Client: The site on this target is a mixed one. A helix presents two glutamates and a valine, and beside it a strand offers greasy side chains and backbone groups that can hydrogen bond. A binder has to cover the oily parts without leaving the acids or the backbone unsatisfied. The target is a MutT/nudix family phosphohydrolase from the Microgenomates group, and the binder is a nanobody. Numbering runs sequentially along each chain.

Target sequence: MRTGNRASAVIIKDGQILLIHRKKDGHEYWVFPGGGVEDYETPEETMVREIKEETNQTILSFKPLFNEAFEVNGNGLRHNYFYSCQIDGAELLLTGEEASKQSEHDWYNPEWVELSEFPALEVLPERAKDKILAILKQ
Starting nanobody, the first parent sequence: QVQLQESGGGLVQPGGSLRLSCAASGDLSRFIWMGWYRQSPGKQRELVATINGDGSTFHVYSVKGRFTISRENAKNAWYLQMNSLKPEDTGVYYCHALDKDQRFSWGQGTQVTVSS

A model of the two together, with the target as the first chain:
Amino acid sequence: MRTGNRASAVIIKDGQILLIHRKKDGHEYWVFPGGGVEDYETPEETMVREIKEETNQTILSFKPLFNEAFEVNGNGLRHNYFYSCQIDGAELLLTGEEASKQSEHDWYNPEWVELSEFPALEVLPERAKDKILAILKQ
Amino acid sequence: QVQLQESGGGLVQPGGSLRLSCAASGDLSRFIWMGWYRQSPGKQRELVATINGDGSTFHVYSVKGRFTISRENAKNAWYLQMNSLKPEDTGVYYCHALDKDQRFSWGQGTQVTVSS
């Protein structure tokens, strides 16, 4: 059973950030790779599993970066755990269960986005995007 | 299949120290990530500290400056040095690791109790 929490990865390589491009119910946006934390998983376990499924990347190292509180459908606060991750750079592919979830009304795909373009995209959650932008101003 | 076994737990007074050890049944070079979690009564397991295969470390804010994770490849073990212990540190401590095949392993846990 999902806990309502999420675990998400910040993956930056060669001047690009890895995002999930999504088109759902006529709305186009980007999210960080990751997914919902199951009650039998730690956030770290979820992050590793979801990154492989959504992007085909093997994680080489990772560390906690920050946590963000958010609301899901007005049902109280949930947490999104963000990790800085290094990955092997394999070809981007949707794999496993995530690949089977594609539809005309809920489409998504992993995508390397140039860091110069990142500020202009609708990336959710917005607070997490803003924190990452602040980190990148260096 | 690698097995993990914790040791070094016990009862200690506030302000005291303990050193936990996690012994692996195999070579540590197989792990890209090793860590310690703890579980207080009635709560979920929570991360305490991690060490990556390259030696870089992370400690959660509540233990930073008091706890230090380390590893000893020759002994196939990693450690948690716990100083300036507080009653809030009471719980069962578990070692946890991720291998190069992206499989996780857990130890069985060791009890740490901080009380007068």
């Amino acid at each position: 059973m999902r806990t309502g929490n999420r675990a998400s990865a910040v993956i930056i390589k060669d001047g690009q950030i890895l995002l999930i491009h999504r088109k759902k119910d006529g709305h186009e946006y980007w999210v960080f790779p990751g997914g919902g934390v199951e009650d039998y998983e730690t956030p770290e376990e979820t992050m590793v599993r979801e990154i492989k499924e959504e992007t085909n990347q093997t994680i080489l190292s990772f560390k906690p970066l920050f946590n963000e509180a958010f609301e899901v459908n007005g049902n109280g606060l949930r947490h999104n755990y963000f990790y800085s991750c290094q990955i092997d750079g394999a070809e981007l592919l949707l794999t496993g269960e995530e690949a089977s979830k594609q539809s005309e009304h809920d489409w998504y795909n992993p995508e390397w986005v140039e860091l110069s373009e990142f500020p202009a995209l609708e990336v959710l959650p917005e607070r997490a995007k803003d924190k990452i932008l602040a980190i990148l101003k260096q | 299949q690698v097995q993990l076994q914790e040791s070094g737990g016990g009862l200690v007074q506030p302000g005291g120290s303990l050193r936990l050890s996690c012994a692996a049944s195999g070579d540590l070079s197989r792990f890209i990530w090793m860590g310690w979690y703890r579980q207080s009564p009635g709560k979920q397991r929570e991360l305490v500290a991690t060490i990556n295969g390259d030696g870089s470390t992370f400690h959660v804010y509540s233990v930073k400056g008091r706890f230090t994770i380390s590893r000893e490849n020759a002994k196939n073990a990693w450690y948690l040095q716990m100083n300036s212990l507080k009653p809030e540190d009471t719980g069962v401590y578990y070692c946890h690791a991720l291998d190069k095949d992206q499989r996780f392993s857990w130890g069985q846990g060791t009890q740490v109790t901080v009380s007068s």

Consultant: Everything I can say about structure or outcome is computed by a prediction model; no experiment has checked it. In the modelled starting complex, binder CDR1 residues I32 and W33 cover target strand residues L60 and F62, with I32 also touching I59. CDR3 lies over the target helix around E45 and V48. Framework residues Y37 and W106 pack on T42 and hydrogen bond to E44 and E45 respectively. Each substitution is made on the current parent sequence, which changes only when a variant is predicted to be better.

Client: Start in CDR3. Does the F104N variant retain, exceed or fall short of the parent sequence's binding?

Consultant: It is predicted to fall far short, so the parent sequence stands. F104 packs on target E45 and V48. With N104 the model no longer settles on a placement, so there are no new contacts to read. A likely reason is that asparagine is small and polar, a poor replacement for an aromatic ring against V48.

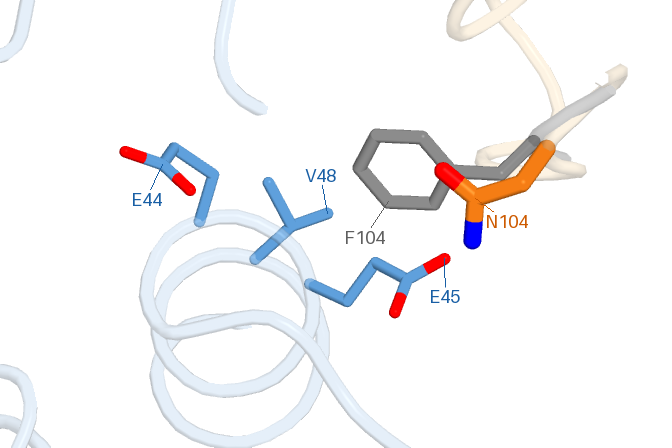
Close-up of F104N laid onto the earlier design's pose, near target E44, E45 and V48, with the old side chain gray, the new one orange and the target blue. Here and below, any dashes link polar atoms that lie close in one sampled model; some don't hold up in repeat predictions, and the text doesn't count them.

Client: In CDR2, does N52S hurt or help binding to the target?

Consultant: It hurts, by a large margin in the predictions, and N52 stays. The N52 side chain hydrogen bonds to the backbone of target F62. Serine can also hydrogen bond, but it is shorter, and perhaps it cannot span the same gap. The modelled pose is too uncertain to show whether it tries.

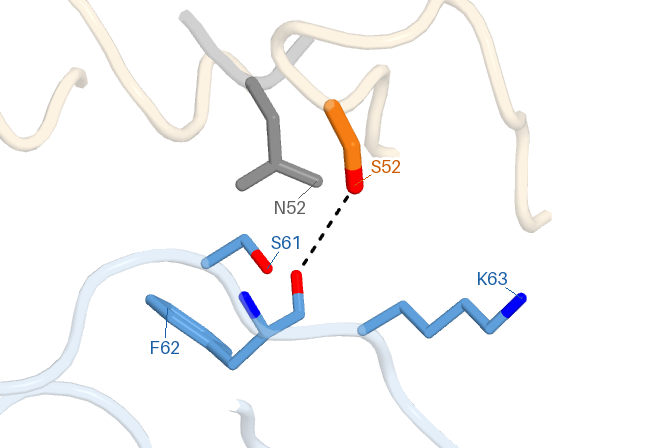
Close-up of N52S beside target S61, F62 and K63.

Client: If we swap in Q102L, in CDR3, does the binder hold onto the target any differently?

Consultant: Yes, it is predicted to lose hold badly, and Q102 stays. That side chain does two jobs: it packs on target V48 and T58, and it hydrogen bonds to the backbone of I59. Leucine is of similar size but cannot make the hydrogen bond, which probably matters here. No dependable pose emerges for L102.

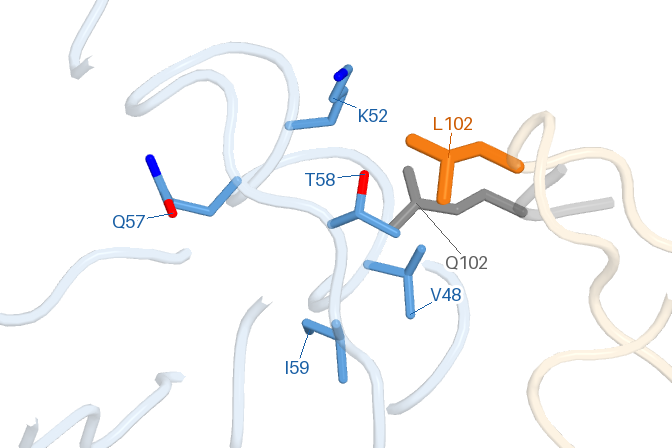
Close-up of Q102L with target V48, K52, Q57, T58 and I59.

Client: Back in CDR2, how does F58L compare with the parent sequence?

Consultant: The model expects it to fall far short, so F58 remains. F58 packs on target P64. Leucine is still hydrophobic but lacks the flat ring, and losing that aromatic face against proline may be the cost. The model offers no reliable arrangement for L58.

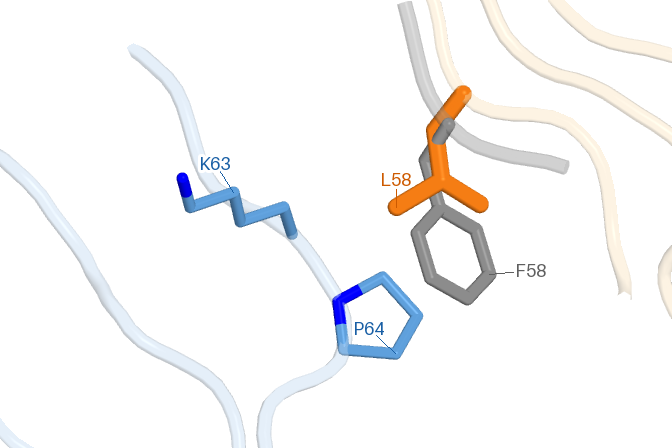
Close-up of F58L beside target K63 and P64.

Client: And W33L, in CDR1: does it help or hurt?

Consultant: It hurts, with a large predicted loss, and W33 is kept. W33 packs on target F62, one aromatic against another. Leucine keeps the oily character but gives up the ring and much of the size, so it plausibly covers F62 less well. Its own contacts cannot be assigned with confidence.

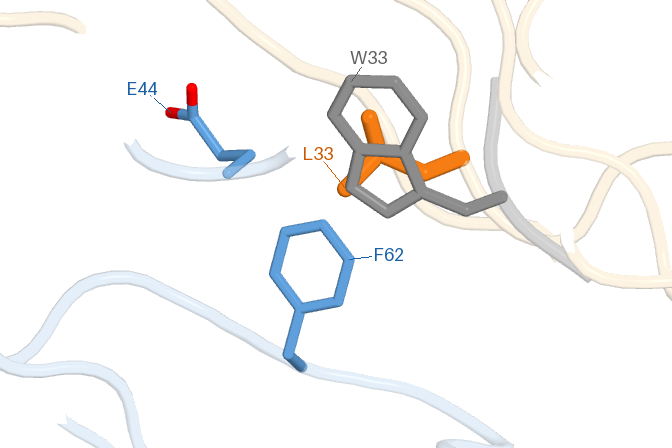
Close-up of W33L near target E44 and F62.

Client: If N52 becomes leucine instead, as N52L, does the binder's hold change?

Consultant: Yes, it is predicted to weaken greatly, so the parent sequence is unchanged. The N52 hydrogen bond to the F62 backbone is again what is at stake. Leucine's side chain cannot form one, which is the simplest explanation for the loss. The model does not commit to a position for L52.

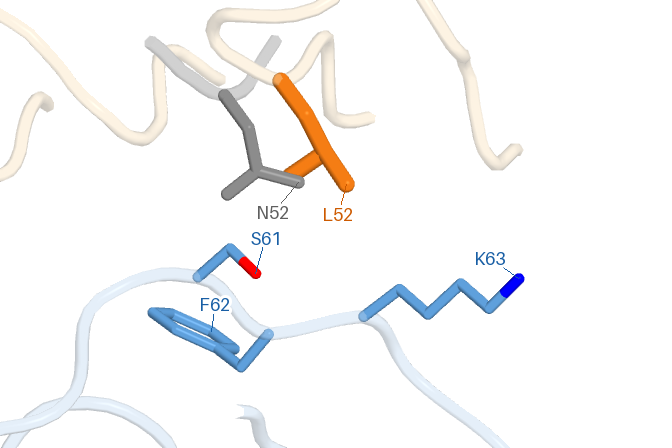
Close-up of N52L beside target S61, F62 and K63.

Client: Does W33R retain, exceed or fall short of the parent sequence's binding?

Consultant: It falls far short in the predictions, and W33 stays. Arginine is long and positively charged, whereas W33 packs on the greasy ring of target F62. The charge may suit that neighbor poorly, and having glutamates in the wider site does not rescue the variant. Its pose is unresolved.

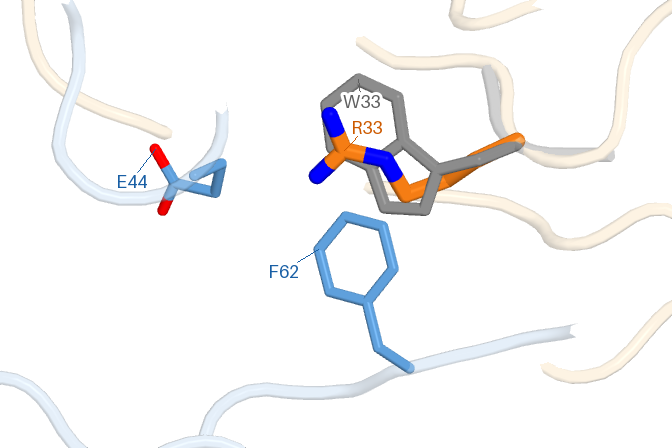
Close-up of W33R laid onto the earlier design's pose, near target E44 and F62.

Client: Does Q102K hurt or help?

Consultant: It hurts, and the predicted drop is large; Q102 is retained. Glutamine packs on target V48 and T58 and bonds to the I59 backbone. Lysine can donate a hydrogen bond too, but it brings a positive charge, possibly unwelcome in a spot that includes V48. The model cannot place K102 well enough to say more.

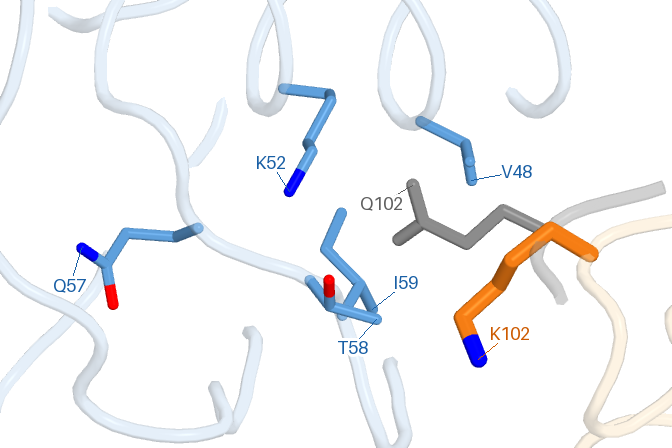
Close-up of Q102K with target V48, K52, Q57, T58 and I59.

Client: If we swap in F104Y, does the binder hold on any differently?

Consultant: Yes, it is expected to hold on far less well, and F104 stays. Tyrosine keeps the ring that sits against target E45 and V48 and adds only a hydroxyl. That polar group may be poorly accommodated, but with no trustworthy pose for Y104, the contacts do not settle it.

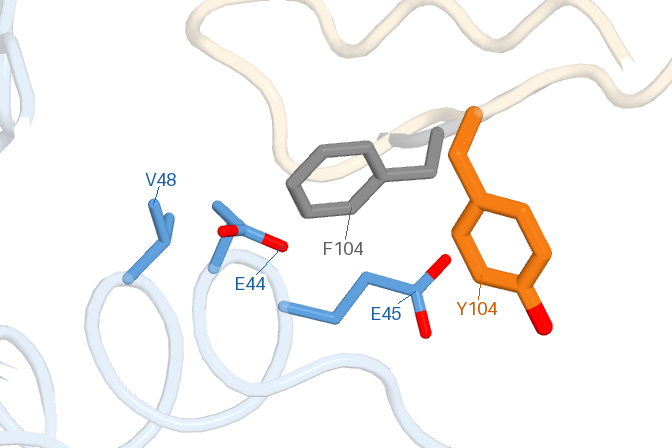
Close-up of F104Y near target E44, E45 and V48.

Client: How does F104M measure up to the parent sequence?

Consultant: It is predicted to fall far short, so nothing is carried forward. Methionine is hydrophobic and fairly large, but it is not aromatic. Its loss suggests that oiliness alone does not replace the ring over E45 and V48. Again, no firm placement comes out of the model.

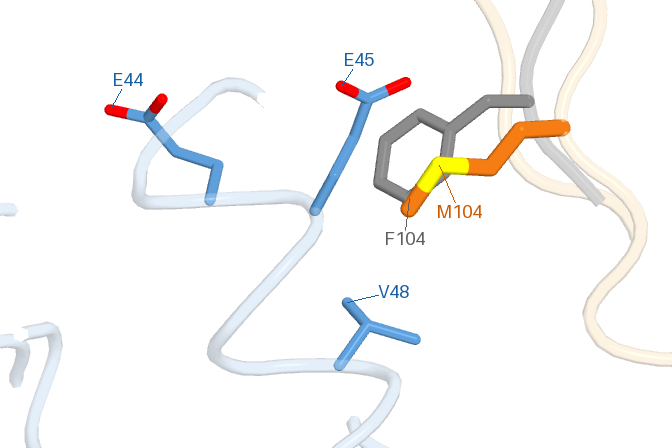
Close-up of F104M near target E44, E45 and V48.

Client: Is Q102T a help or a hurt?

Consultant: A hurt: the variant is predicted to bind worse, though the gap is smaller than for leucine or lysine here. Q102 stays. Threonine is polar but shorter, so it may not manage both the packing on V48 and T58 and the bond to the I59 backbone. Its pose remains unclear.

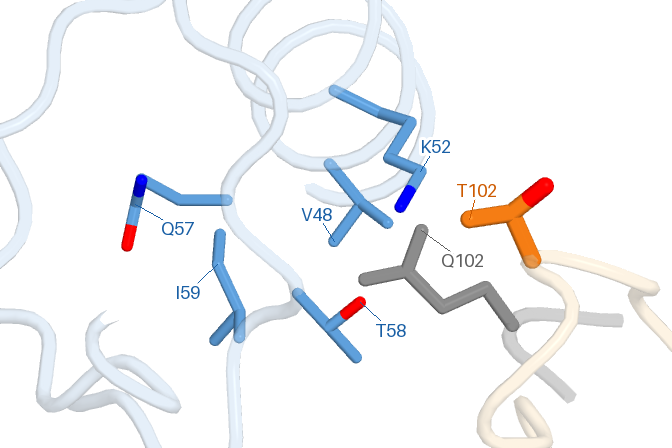
Close-up of Q102T with target V48, K52, Q57, T58 and I59.

Client: If position 58 takes histidine, as F58H, does the binder hold on any differently?

Consultant: Yes, it is predicted to hold on better, and H58 joins the parent sequence. The listed contact is the same before and after: F58 packs on target P64, and so does H58. Histidine keeps an aromatic ring while being more polar, which may suit an edge position, but the contacts alone do not explain the gain.

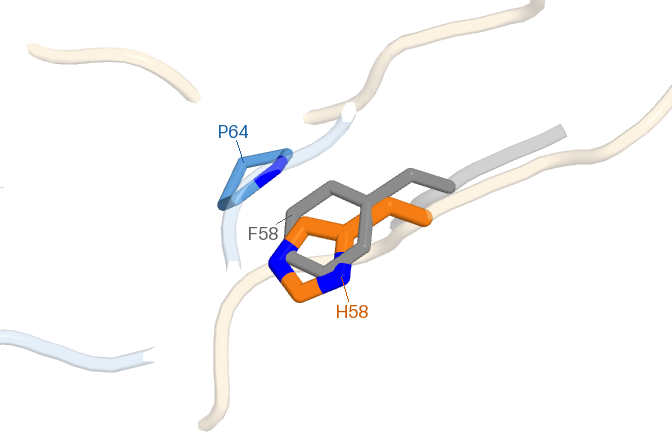
Close-up of F58H beside target P64.

Client: With H58 in place, does F104L retain, exceed or fall short of the new parent sequence's binding?

Consultant: It falls far short by prediction, and F104 is kept. Leucine is hydrophobic but smaller than phenylalanine and has no ring to lay against E45 and V48. That fits the methionine result. The model gives no settled pose for L104.

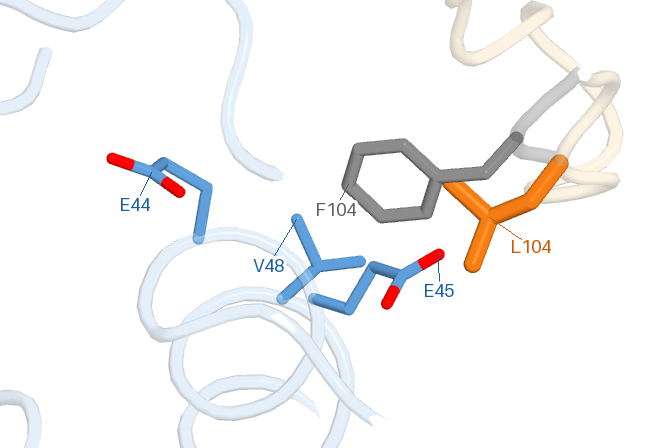
Close-up of F104L near target E44, E45 and V48.

Client: Does F104W hurt or help?

Consultant: It helps, with a large predicted improvement, and W104 is carried forward with H58. F104 packs on target E45 and V48; W104 keeps both and reaches E44 as well. Framework residue L47 also gains packing on E44. Tryptophan's larger aromatic surface is the likely reason.

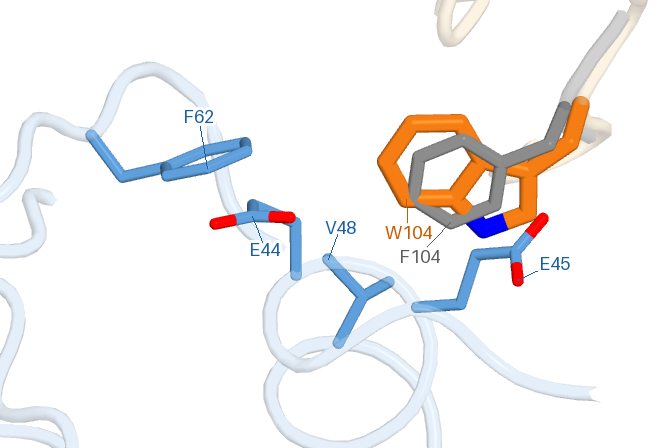
Close-up of F104W with target E44, E45, V48 and F62.

Client: If we now swap in H96T, in CDR3, does the binder's hold change?

Consultant: Yes, it is predicted to loosen, so H96 stays. H96 hydrogen bonds to target E45, while T96 makes no steady contact with the target. Threonine is smaller, which may put E45 out of reach. The whole pose shifts too, so the loss cannot be pinned on that one bond.

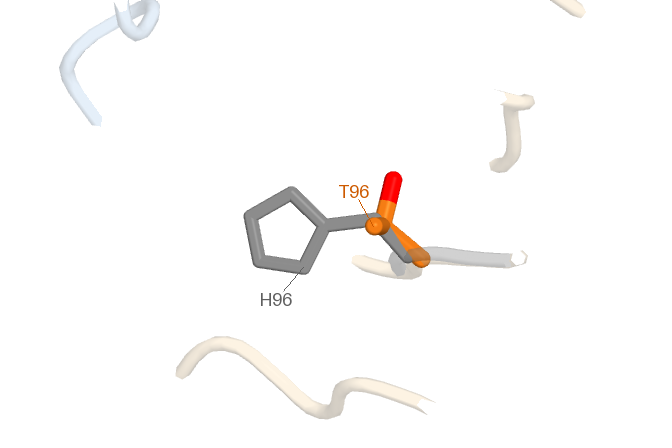
Close-up of H96T, with the old binder laid onto the new pose and no target residue close enough to be drawn.

Client: How does Q102H compare with the parent sequence?

Consultant: It is predicted to fall far short, and Q102 is retained. This one is puzzling locally: H102 still packs on V48 and T58, adds I59, and keeps the bond to the I59 backbone. Elsewhere, binder I32 loses its packing on I59. That may contribute, but the contacts hardly account for so large a drop.

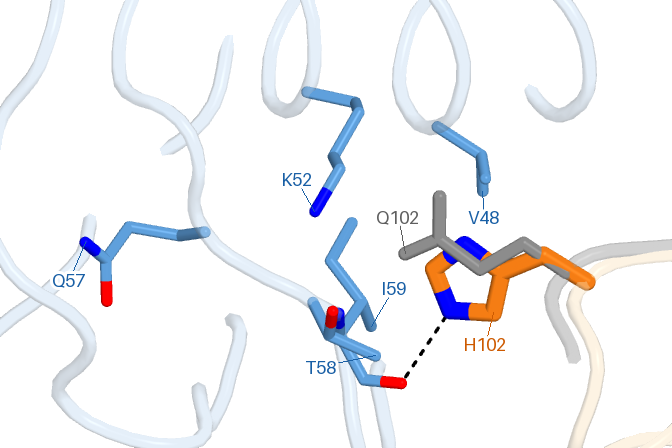
Close-up of Q102H with target V48, K52, Q57, T58 and I59.

Client: And L98Y, also in CDR3: help or hurt?

Consultant: It hurts, with a large predicted loss, and L98 stays. Both L98 and Y98 pack on target V48. Around them, though, L47 loses E44, N52 loses its packing on S61, and Q102 loses V48. Tyrosine's extra bulk probably disturbs its neighbors.

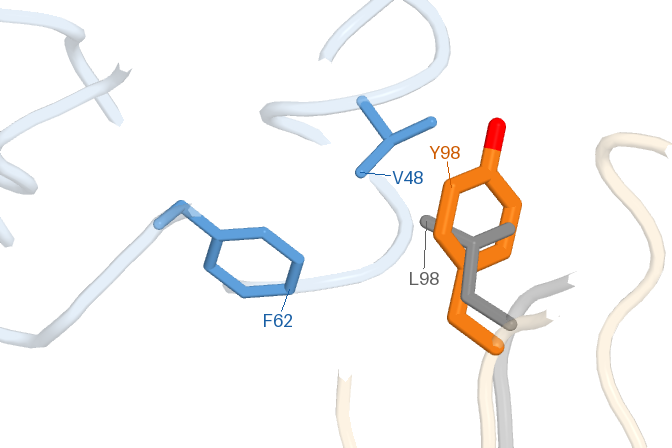
Close-up of L98Y near target V48 and F62.

Client: Where does that leave the design?

Consultant: The overall best carries F58H + F104W, and is predicted to bind far better than the starting nanobody, with a confidently modelled interface.

Final nanobody: QVQLQESGGGLVQPGGSLRLSCAASGDLSRFIWMGWYRQSPGKQRELVATINGDGSTHHVYSVKGRFTISRENAKNAWYLQMNSLKPEDTGVYYCHALDKDQRWSWGQGTQVTVSS

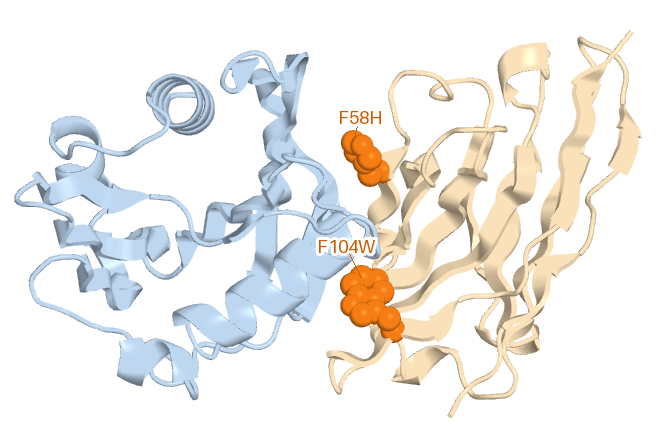
The whole final complex, with the target pale blue, the binder pale orange and the side chains that differ from the start as orange spheres.

Client: So what does this target want from a binder?

Consultant: Over the helix, at E44, E45 and V48, the predictions favor a large aromatic at position 104: tryptophan above phenylalanine, with leucine, methionine, asparagine and even tyrosine well behind. Against F62 they favor tryptophan at 33, not leucine or arginine. Position 58, facing P64, favors an aromatic ring, histidine over phenylalanine, and not leucine.

The polar positions are just as demanding. Asparagine at 52 bonds to the F62 backbone, and neither serine nor leucine replaces it. Glutamine at 102 combines packing with a bond to the I59 backbone; leucine, lysine, threonine and histidine all fall behind, and histidine does so while keeping those contacts. Histidine at 96, bonded to E45, is favored over threonine, and compact leucine at 98 over tyrosine.

What to avoid, then, is trimming the aromatics, dropping the side chains that bond to the strand's backbone, or adding bulk at 98. I32, Y37, L47 and W106 also touch the target, but no variant changes them, so their importance remains an open question.